A nanobody against a DUF4116 protein from Mycoplasmopsis cynos

The target was a DUF4116 domain-containing protein from Mycoplasmopsis cynos, possibly just one domain of it. The site lay mainly on helices in its C-terminal half and extended into the tail. The binder was a 124-residue nanobody, numbered sequentially along the chain rather than by an antibody scheme.

Target sequence: MLKIIKNLCLRRVKRNGSALQYVSEELRKDKAFMLEAVKRNGSALQYVSEELRGDRKFVLEAVKQNGEALWDASEELRKEFGKNRDIMLEASEAEW

Starting nanobody: QVKLEESGGGLVQAGGSLRLSCAASERNLNALAMAWFRQAPGAEREFVAVIIVEFGNTYYADSVKGRFTISRDNAKVTVYLQMNNLKREDTAVYFCAVKARVYSGGGSSIKSYWGQGTQVTVSS

Predicted starting complex, target first:
């Protein structure tokens, strides 16, 4: 069942974000699943679908959930968010 | 074994200036951000300044804005803090920190490295 697979993946992601490198493309497009993964491990953002990686609203929410996700956002979004003092302070202060 | 070495701390009169430096032992460290924090006696460590390596943009705590300038050496993993118009409340141990991307297997992760700290004392 897909729900069981999601839960097993999420348990592993906190320790090792690379556990997501093997998940299906369907899961990489799943906003709720990937947001929960990013919340647990910011490096999970590197495994989202290309569509979600370029989705400004999704990536902004991911960075708000875990500032470490910023470093795996697309170059365009890193440039855009890097101009926003509040976003950059949250990302810079929360996860040192 | 990445090591960060701070230097440039010391005793200075109020109104004076100091320049802190911090260098990483590893030349090939893939630095993403470099920052300064400080900790006064009996207080929690607080954010001072950060520079984002990729774009060069900088951010400061409100208490130091306009007086402190963070900068880096583009050729090496070295970060500086120019501290001007120093005040007694700037007295603290100053720590440099580096966020770096570390590659392992098929992915990467982000690791934070900290220096041991350098004392800055501002006298009246």
């Amino acid at each position: 069942m897909l729900k069981i697979i999601k839960n097993l993946c999420l348990r592993r992601v906190k320790r090792n974000g690379s556990a997501l490198q093997y998940v299906s493309e369907e899961l990489r497009k799943d906003k709720a699943f990937m947001l929960e993964a990013v919340k647990r491990n910011g490096s999970a953002l590197q495994y989202v679908s290309e569509e979600l990686r370029g989705d400004r609203k999704f990536v902004l929410e991911a960075v708000k959930q875990n500032g470490e996700a910023l470093w795996d956002a697309s170059e365009e979004l890193r440039k855009e968010f890097g101009k926003n003092r509040d976003i950059m302070l949250e990302a810079s202060e929360a996860e040192w | 074994q990445v090591k960060l070495e701070e230097s440039g701390g010391g005793l200075v009169q109020a109104g004076g200036s100091l320049r802190l430096s911090c260098a990483a032992s590893e030349r090939n460290l893939n630095a993403l951000a470099m920052a300064w924090f400080r900790q006064a006696p009996g207080a929690e460590r607080e954010f001072v300044a950060v520079i984002i390596v990729e774009f060069g943009n900088t951010y400061y705590a409100d208490s130091v804005k306009g007086r402190f300038t963070i900068s880096r050496d583009n050729a090496k993993v070295t970060v500086y803090l120019q501290m001007n118009n120093l005040k007694r409340e700037d007295t603290a141990v100053y720590f440099c920190a580096v966020k770096a991307r570390v590659y392992s297997g098929g992915g990467s992760s982000i690791k934070s490295y900290w220096g041991q700290g350098t004392q800055v004392t501002v006298s009246s």

All structures and outcomes here came from computation, and none from experiment.

In the starting model, CDR1, CDR3 and part of the framework gathered around the target's W71 and W96. CDR2 lay across the target's R78 to S92, while CDR3 formed salt bridges with its E68 and D72. Each candidate was made from the incumbent, the best design so far, and compared with it.

1. The swaps A33P, V50F and A97V together scored above the starting design. In CDR2, V50 had reached only the target's S92, whereas phenylalanine also met W71, M88, A91 and W96. P33 in CDR1 stayed against both target tryptophans, and V97 in CDR3 stayed against W96. The ring plausibly filled a hydrophobic hollow, though no swap was tested alone. This candidate became the incumbent.

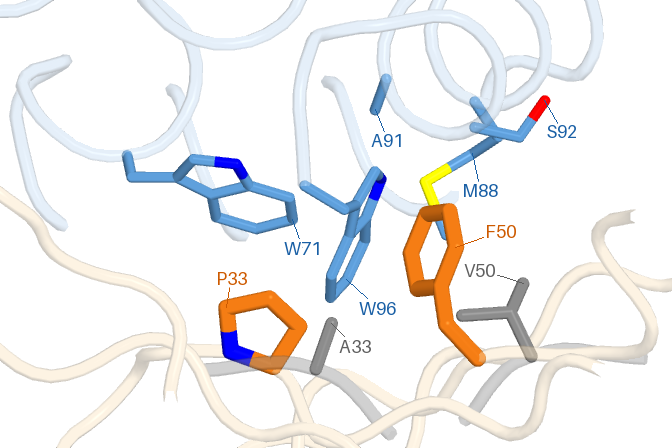
V50F and A33P near the target's W71, M88, A91, S92 and W96, with old side chains gray, new ones orange and target residues blue. Throughout, dashed lines are the polar contacts of just the one model drawn; the text follows the consensus of the predictions, so the two can differ.

2. Y59N, in CDR2, was predicted to diminish binding. Tyrosine had rested against the target's M88, L89 and S92, but asparagine only grazed that patch. It was probably too short and polar to cover the surface, and the tyrosine stayed.

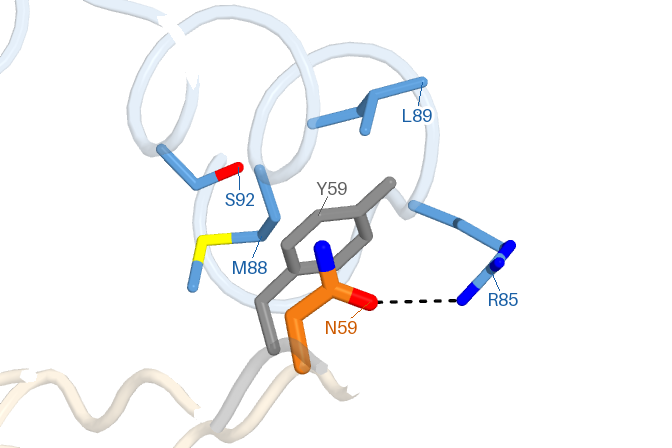
Y59N beside the target's R85, M88, L89 and S92.

3. With F55L, S108A and S112R, predicted affinity fell sharply. F55 in CDR2 had leaned on the target's E75, R78 and K79. In CDR3, S108 had hydrogen-bonded to the target's Q46, and S112 had touched its W96. The candidate could not be placed reliably, so its new contacts were unknown and no single swap could be blamed. It was discarded.

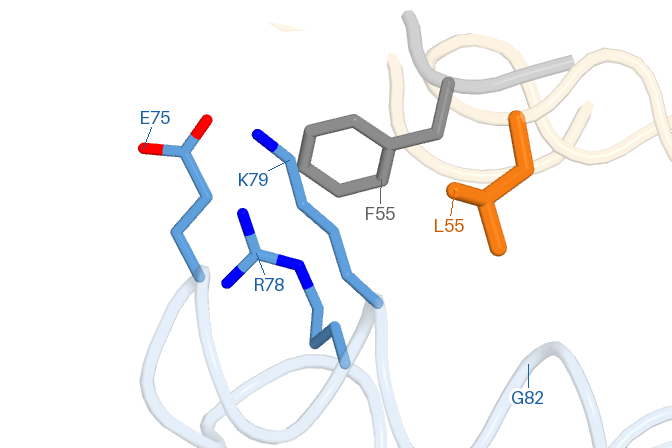
F55L near the target's E75, R78, K79 and G82.

4. A35F, S109N and I110T scored far below the incumbent and were dropped. A35 in CDR1 had sat against the target's W96, while in CDR3 S109 had brushed its S43 and I110 had contacted its W71. No trustworthy complex emerged. Crowding one tryptophan or putting a hydroxyl beside the other might have been responsible.

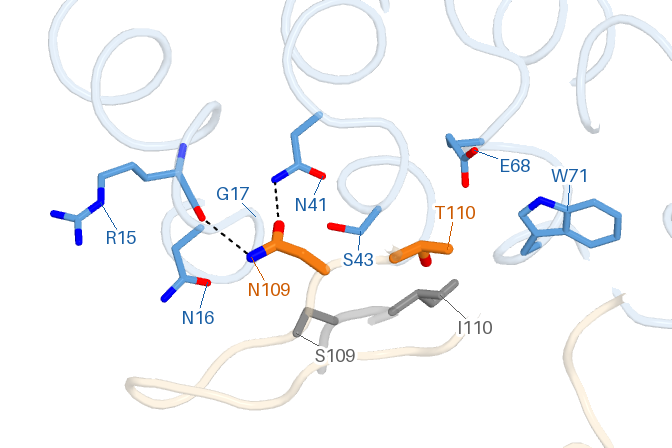
I110T and S109N with target residues including N41, S43, E68 and W71.

5. The combination A31Q, S108L and S112I was computed to be strongly unfavorable and was not kept. A31 in CDR1 had only skimmed the target's R78. Leucine at 108 could not offer serine's side-chain hydrogen bond to the target's Q46, and isoleucine added bulk near its W96. The binding mode was too uncertain to separate these effects.

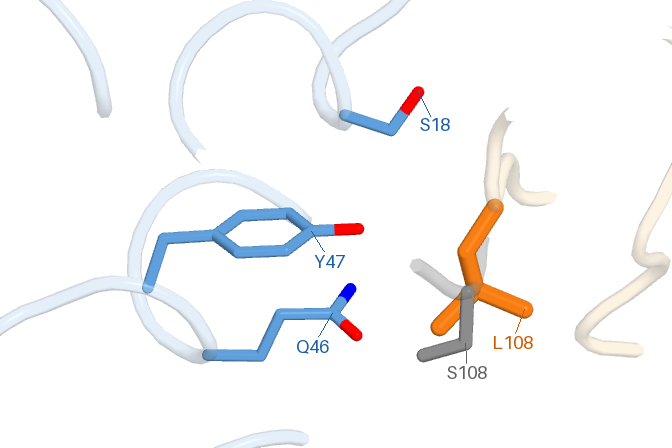
S108L near the target's S18, Q46 and Y47.

6. P33E scored below the incumbent. Glutamate still touched the target's W71 and W96, but the binder's F50 lost its hold on the target's A91 and W96, despite picking up L89. A carboxylate likely suited this aromatic cluster poorly, and proline was retained.

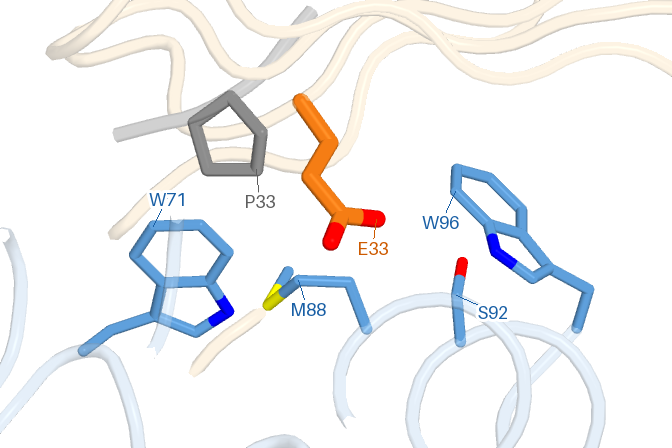
P33E among the target's W71, M88, S92 and W96.

7. Y59R was predicted to boost binding. Arginine preserved the tyrosine's contacts with the target's M88 and L89 and added a hydrogen bond to its S92. The binder's K99 also settled against the target's E68. Unlike asparagine, arginine apparently had the length both to cover the hydrophobic patch and to reach a polar partner. This became the new incumbent.

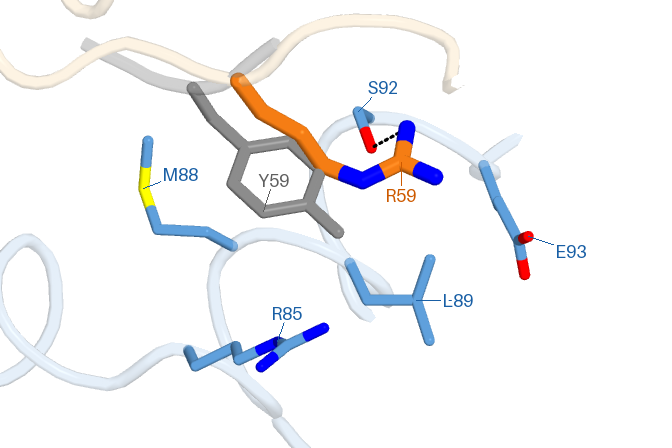
Y59R beside the target's R85, M88, L89, S92 and E93.

8. Predicted affinity fell steeply with F50L and T58L. Leucine at 50 kept the target's W96 but gave up W71, M88, A91 and S92. T58 had been at the fringe of the target's M88, and its replacement found no lasting partner. Losing the ring seemed a likely cause, although the second swap may have contributed. Neither was adopted.

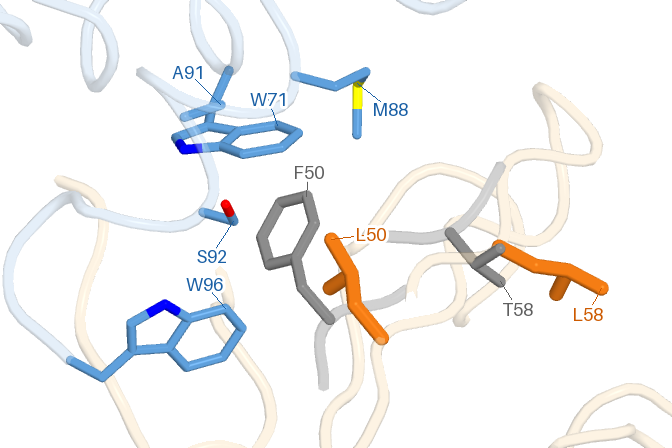
F50L and T58L with the target's W71, M88, A91, S92 and W96.

9. I52L, R59L and S112T were jointly computed to be unfavorable. L52 in CDR2 kept isoleucine's contacts with the target's W71 and M88, and T112 remained on its W96. L59 covered the target's R85, M88 and L89 but could not hydrogen-bond to S92. Elsewhere, the binder's D62 gained a salt bridge with the target's R85, while the binder's R101 approached the like-charged target R78. The lost bond and that repulsion may have outweighed the gain, and the incumbent stood.

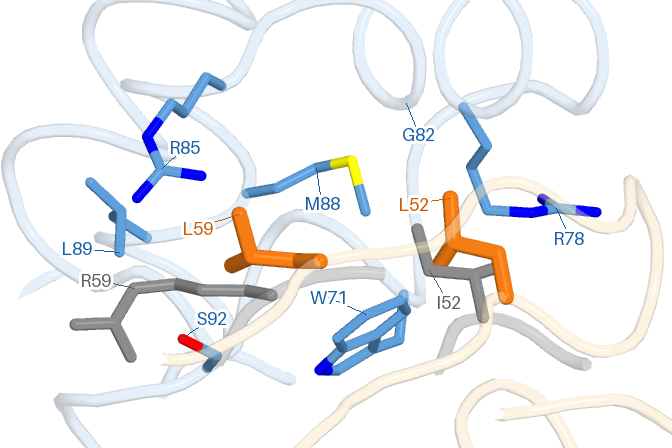
R59L and I52L with target residues including W71, R85, M88, L89 and S92.

10. F55Y with I110V scored well below the incumbent and was set aside. Y55 lost the target's R78 and made only glancing contact with E75 and K79, while the shorter V110 drew back from the target's E68 and W71. The salt bridge from the binder's E54 to the target's R78 also broke. Two chemically modest changes had seemingly loosened both loops.

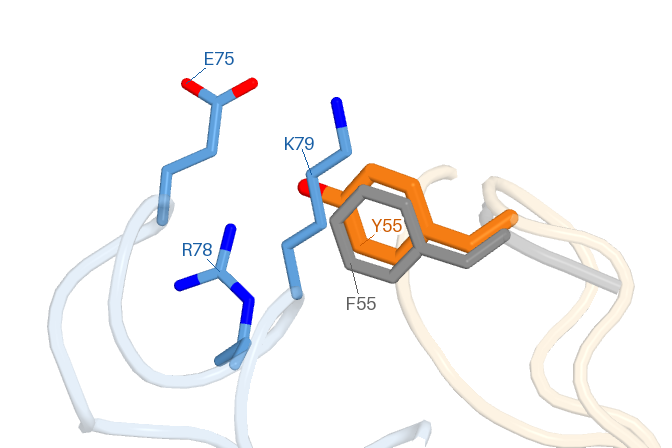
F55Y near the target's E75, R78 and K79.

11. F50V and R59Y, both returns to starting residues, were predicted to diminish binding. Valine merely brushed the target's S92, abandoning the rest of the hollow. Tyrosine traded the hydrogen bond to the target's S92 for one to its G82 backbone. The result agreed with earlier preferences at both positions, so F50 and R59 remained.

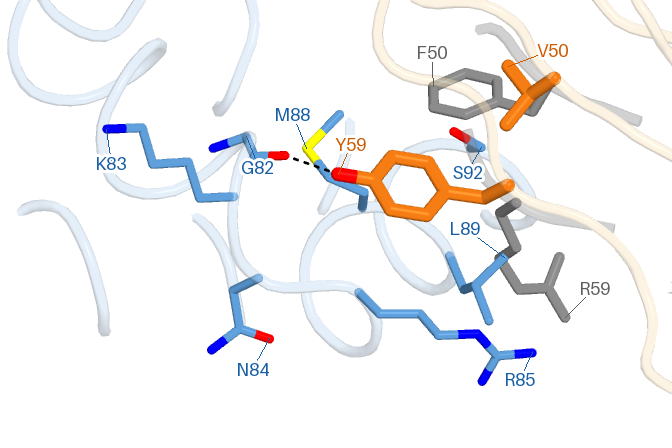
R59Y and F50V with target residues including G82, R85, M88, L89 and S92.

12. F55V alone was computed to be highly unfavorable. Of the target's E75, R78 and K79, valine reached only K79. A flat ring can lie along the aliphatic stems of such charged residues, and a short branched side chain presumably could not span them. Phenylalanine was kept.

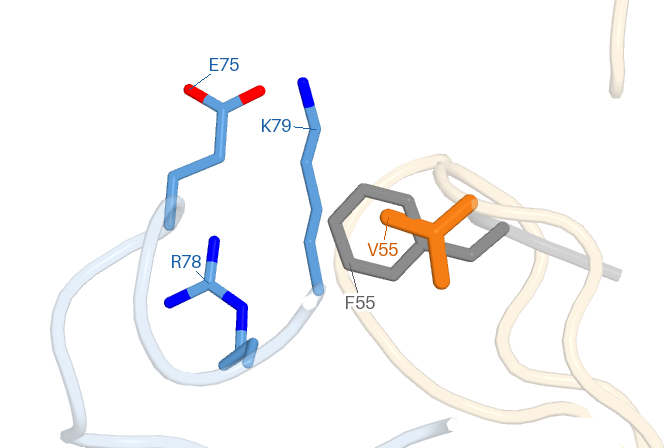
F55V near the target's E75, R78 and K79.

13. R101L, in CDR3, scored far below the incumbent. Arginine had formed a salt bridge with the target's D72 and a hydrogen bond to its W71 backbone. A leucine side chain could supply neither, and the candidate had no dependable placement on the target. R101 therefore looked like an anchor, and it stayed.

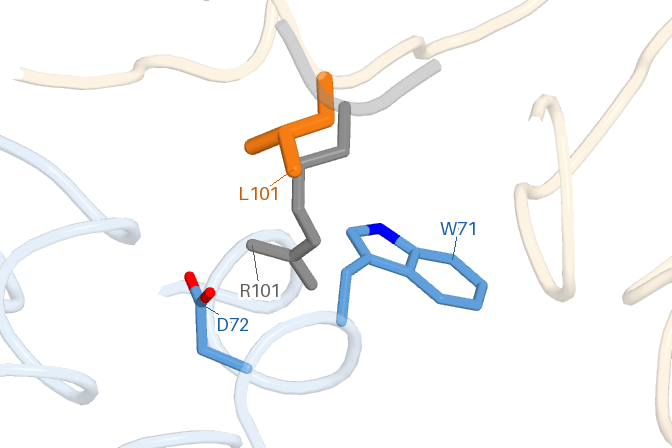
R101L beside the target's W71 and D72.

14. With V97A and S112V, predicted affinity rose. Both CDR3 positions touched the target's W96 before and after, so the contacts alone did not explain the gain. Valine may have given the indole a more hydrophobic neighbor than serine had, with alanine leaving it room, but the swaps were not separated. Both passed into the new incumbent.

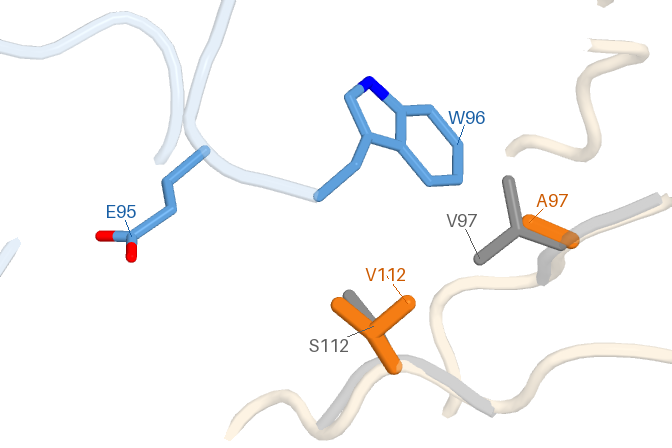
S112V and V97A near the target's E95 and W96.

15. G56D and S109G were predicted to diminish binding severely and were not carried forward. Neither G56 in CDR2 nor S109 in CDR3 had held a persistent contact with the target, yet the candidate yielded no credible complex. The contacts offered no explanation, though exchanging glycines could have altered the shape of either loop.

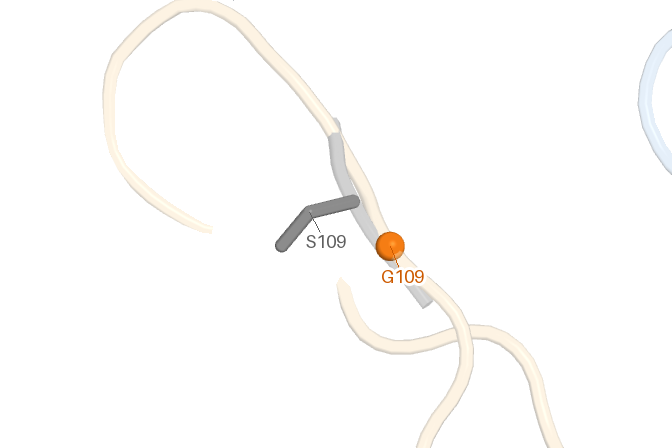
S109G, with no target residue close enough to be drawn.

16. G56D paired with the CDR3 swap S104Y scored far below the incumbent, which was retained. Neither position engaged the target consistently, before or after. However, the binder's R59 lost the target's M88 and the framework's F47 lost the target's S92, while the binder's F55 gained the target's G82. This suggested an indirect shift, perhaps because CDR2 needed glycine's backbone freedom, but G56D was never tried alone.

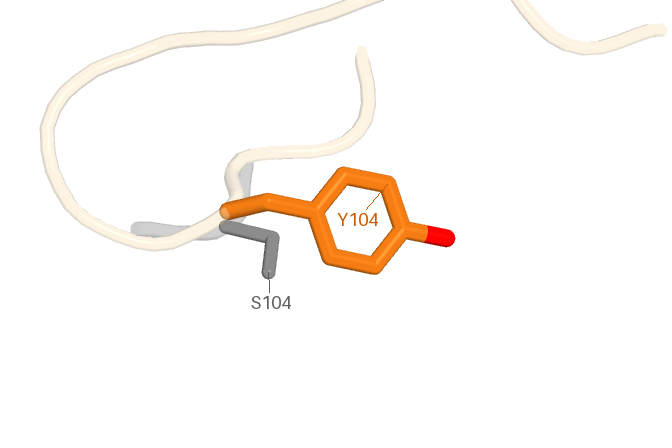
S104Y, with no target residue close enough to be drawn.

The best design overall was candidate 14, which carried A33P, V50F, Y59R and S112V, with position 97 back to alanine. It scored far above the start, although its predicted interface was only moderately confident.

Final nanobody: QVKLEESGGGLVQAGGSLRLSCAASERNLNALPMAWFRQAPGAEREFVAFIIVEFGNTRYADSVKGRFTISRDNAKVTVYLQMNNLKREDTAVYFCAVKARVYSGGGSSIKVYWGQGTQVTVSS

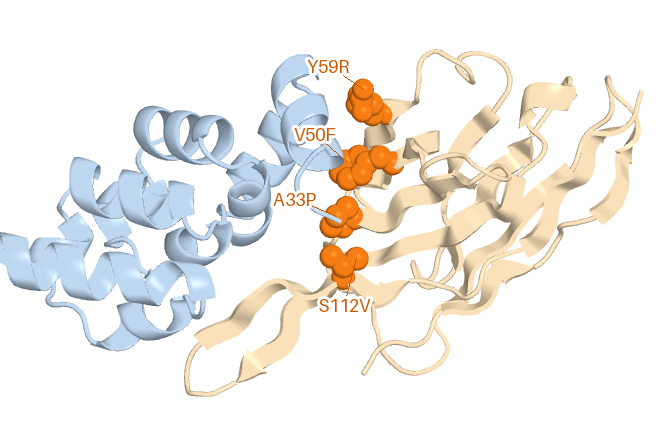
The final complex, with the target pale blue, the binder pale orange and side chains that differ from the start shown as orange spheres.

The predictions favored a binder that enclosed the target's W71 and W96 in nonpolar side chains: phenylalanine at 50, reaching across to the target's M88, supported by P33, A35, I52, A97, I110 and V112. They also favored phenylalanine at 55 against the target's R78 and K79, and arginine at 59 to cover its M88 and L89 while bonding to S92. Around this core, the binder's R101 paired with the target's D72, K99 with its E68, E54 with its R78, and S108 with its Q46. The clearest things to avoid were an acid at 33, valine at 55, asparagine at 59 and losing the arginine at 101. Smaller side chains at 50 or 110, and replacements for S108 or G56, also fared poorly in the predictions, though only in combination with other swaps.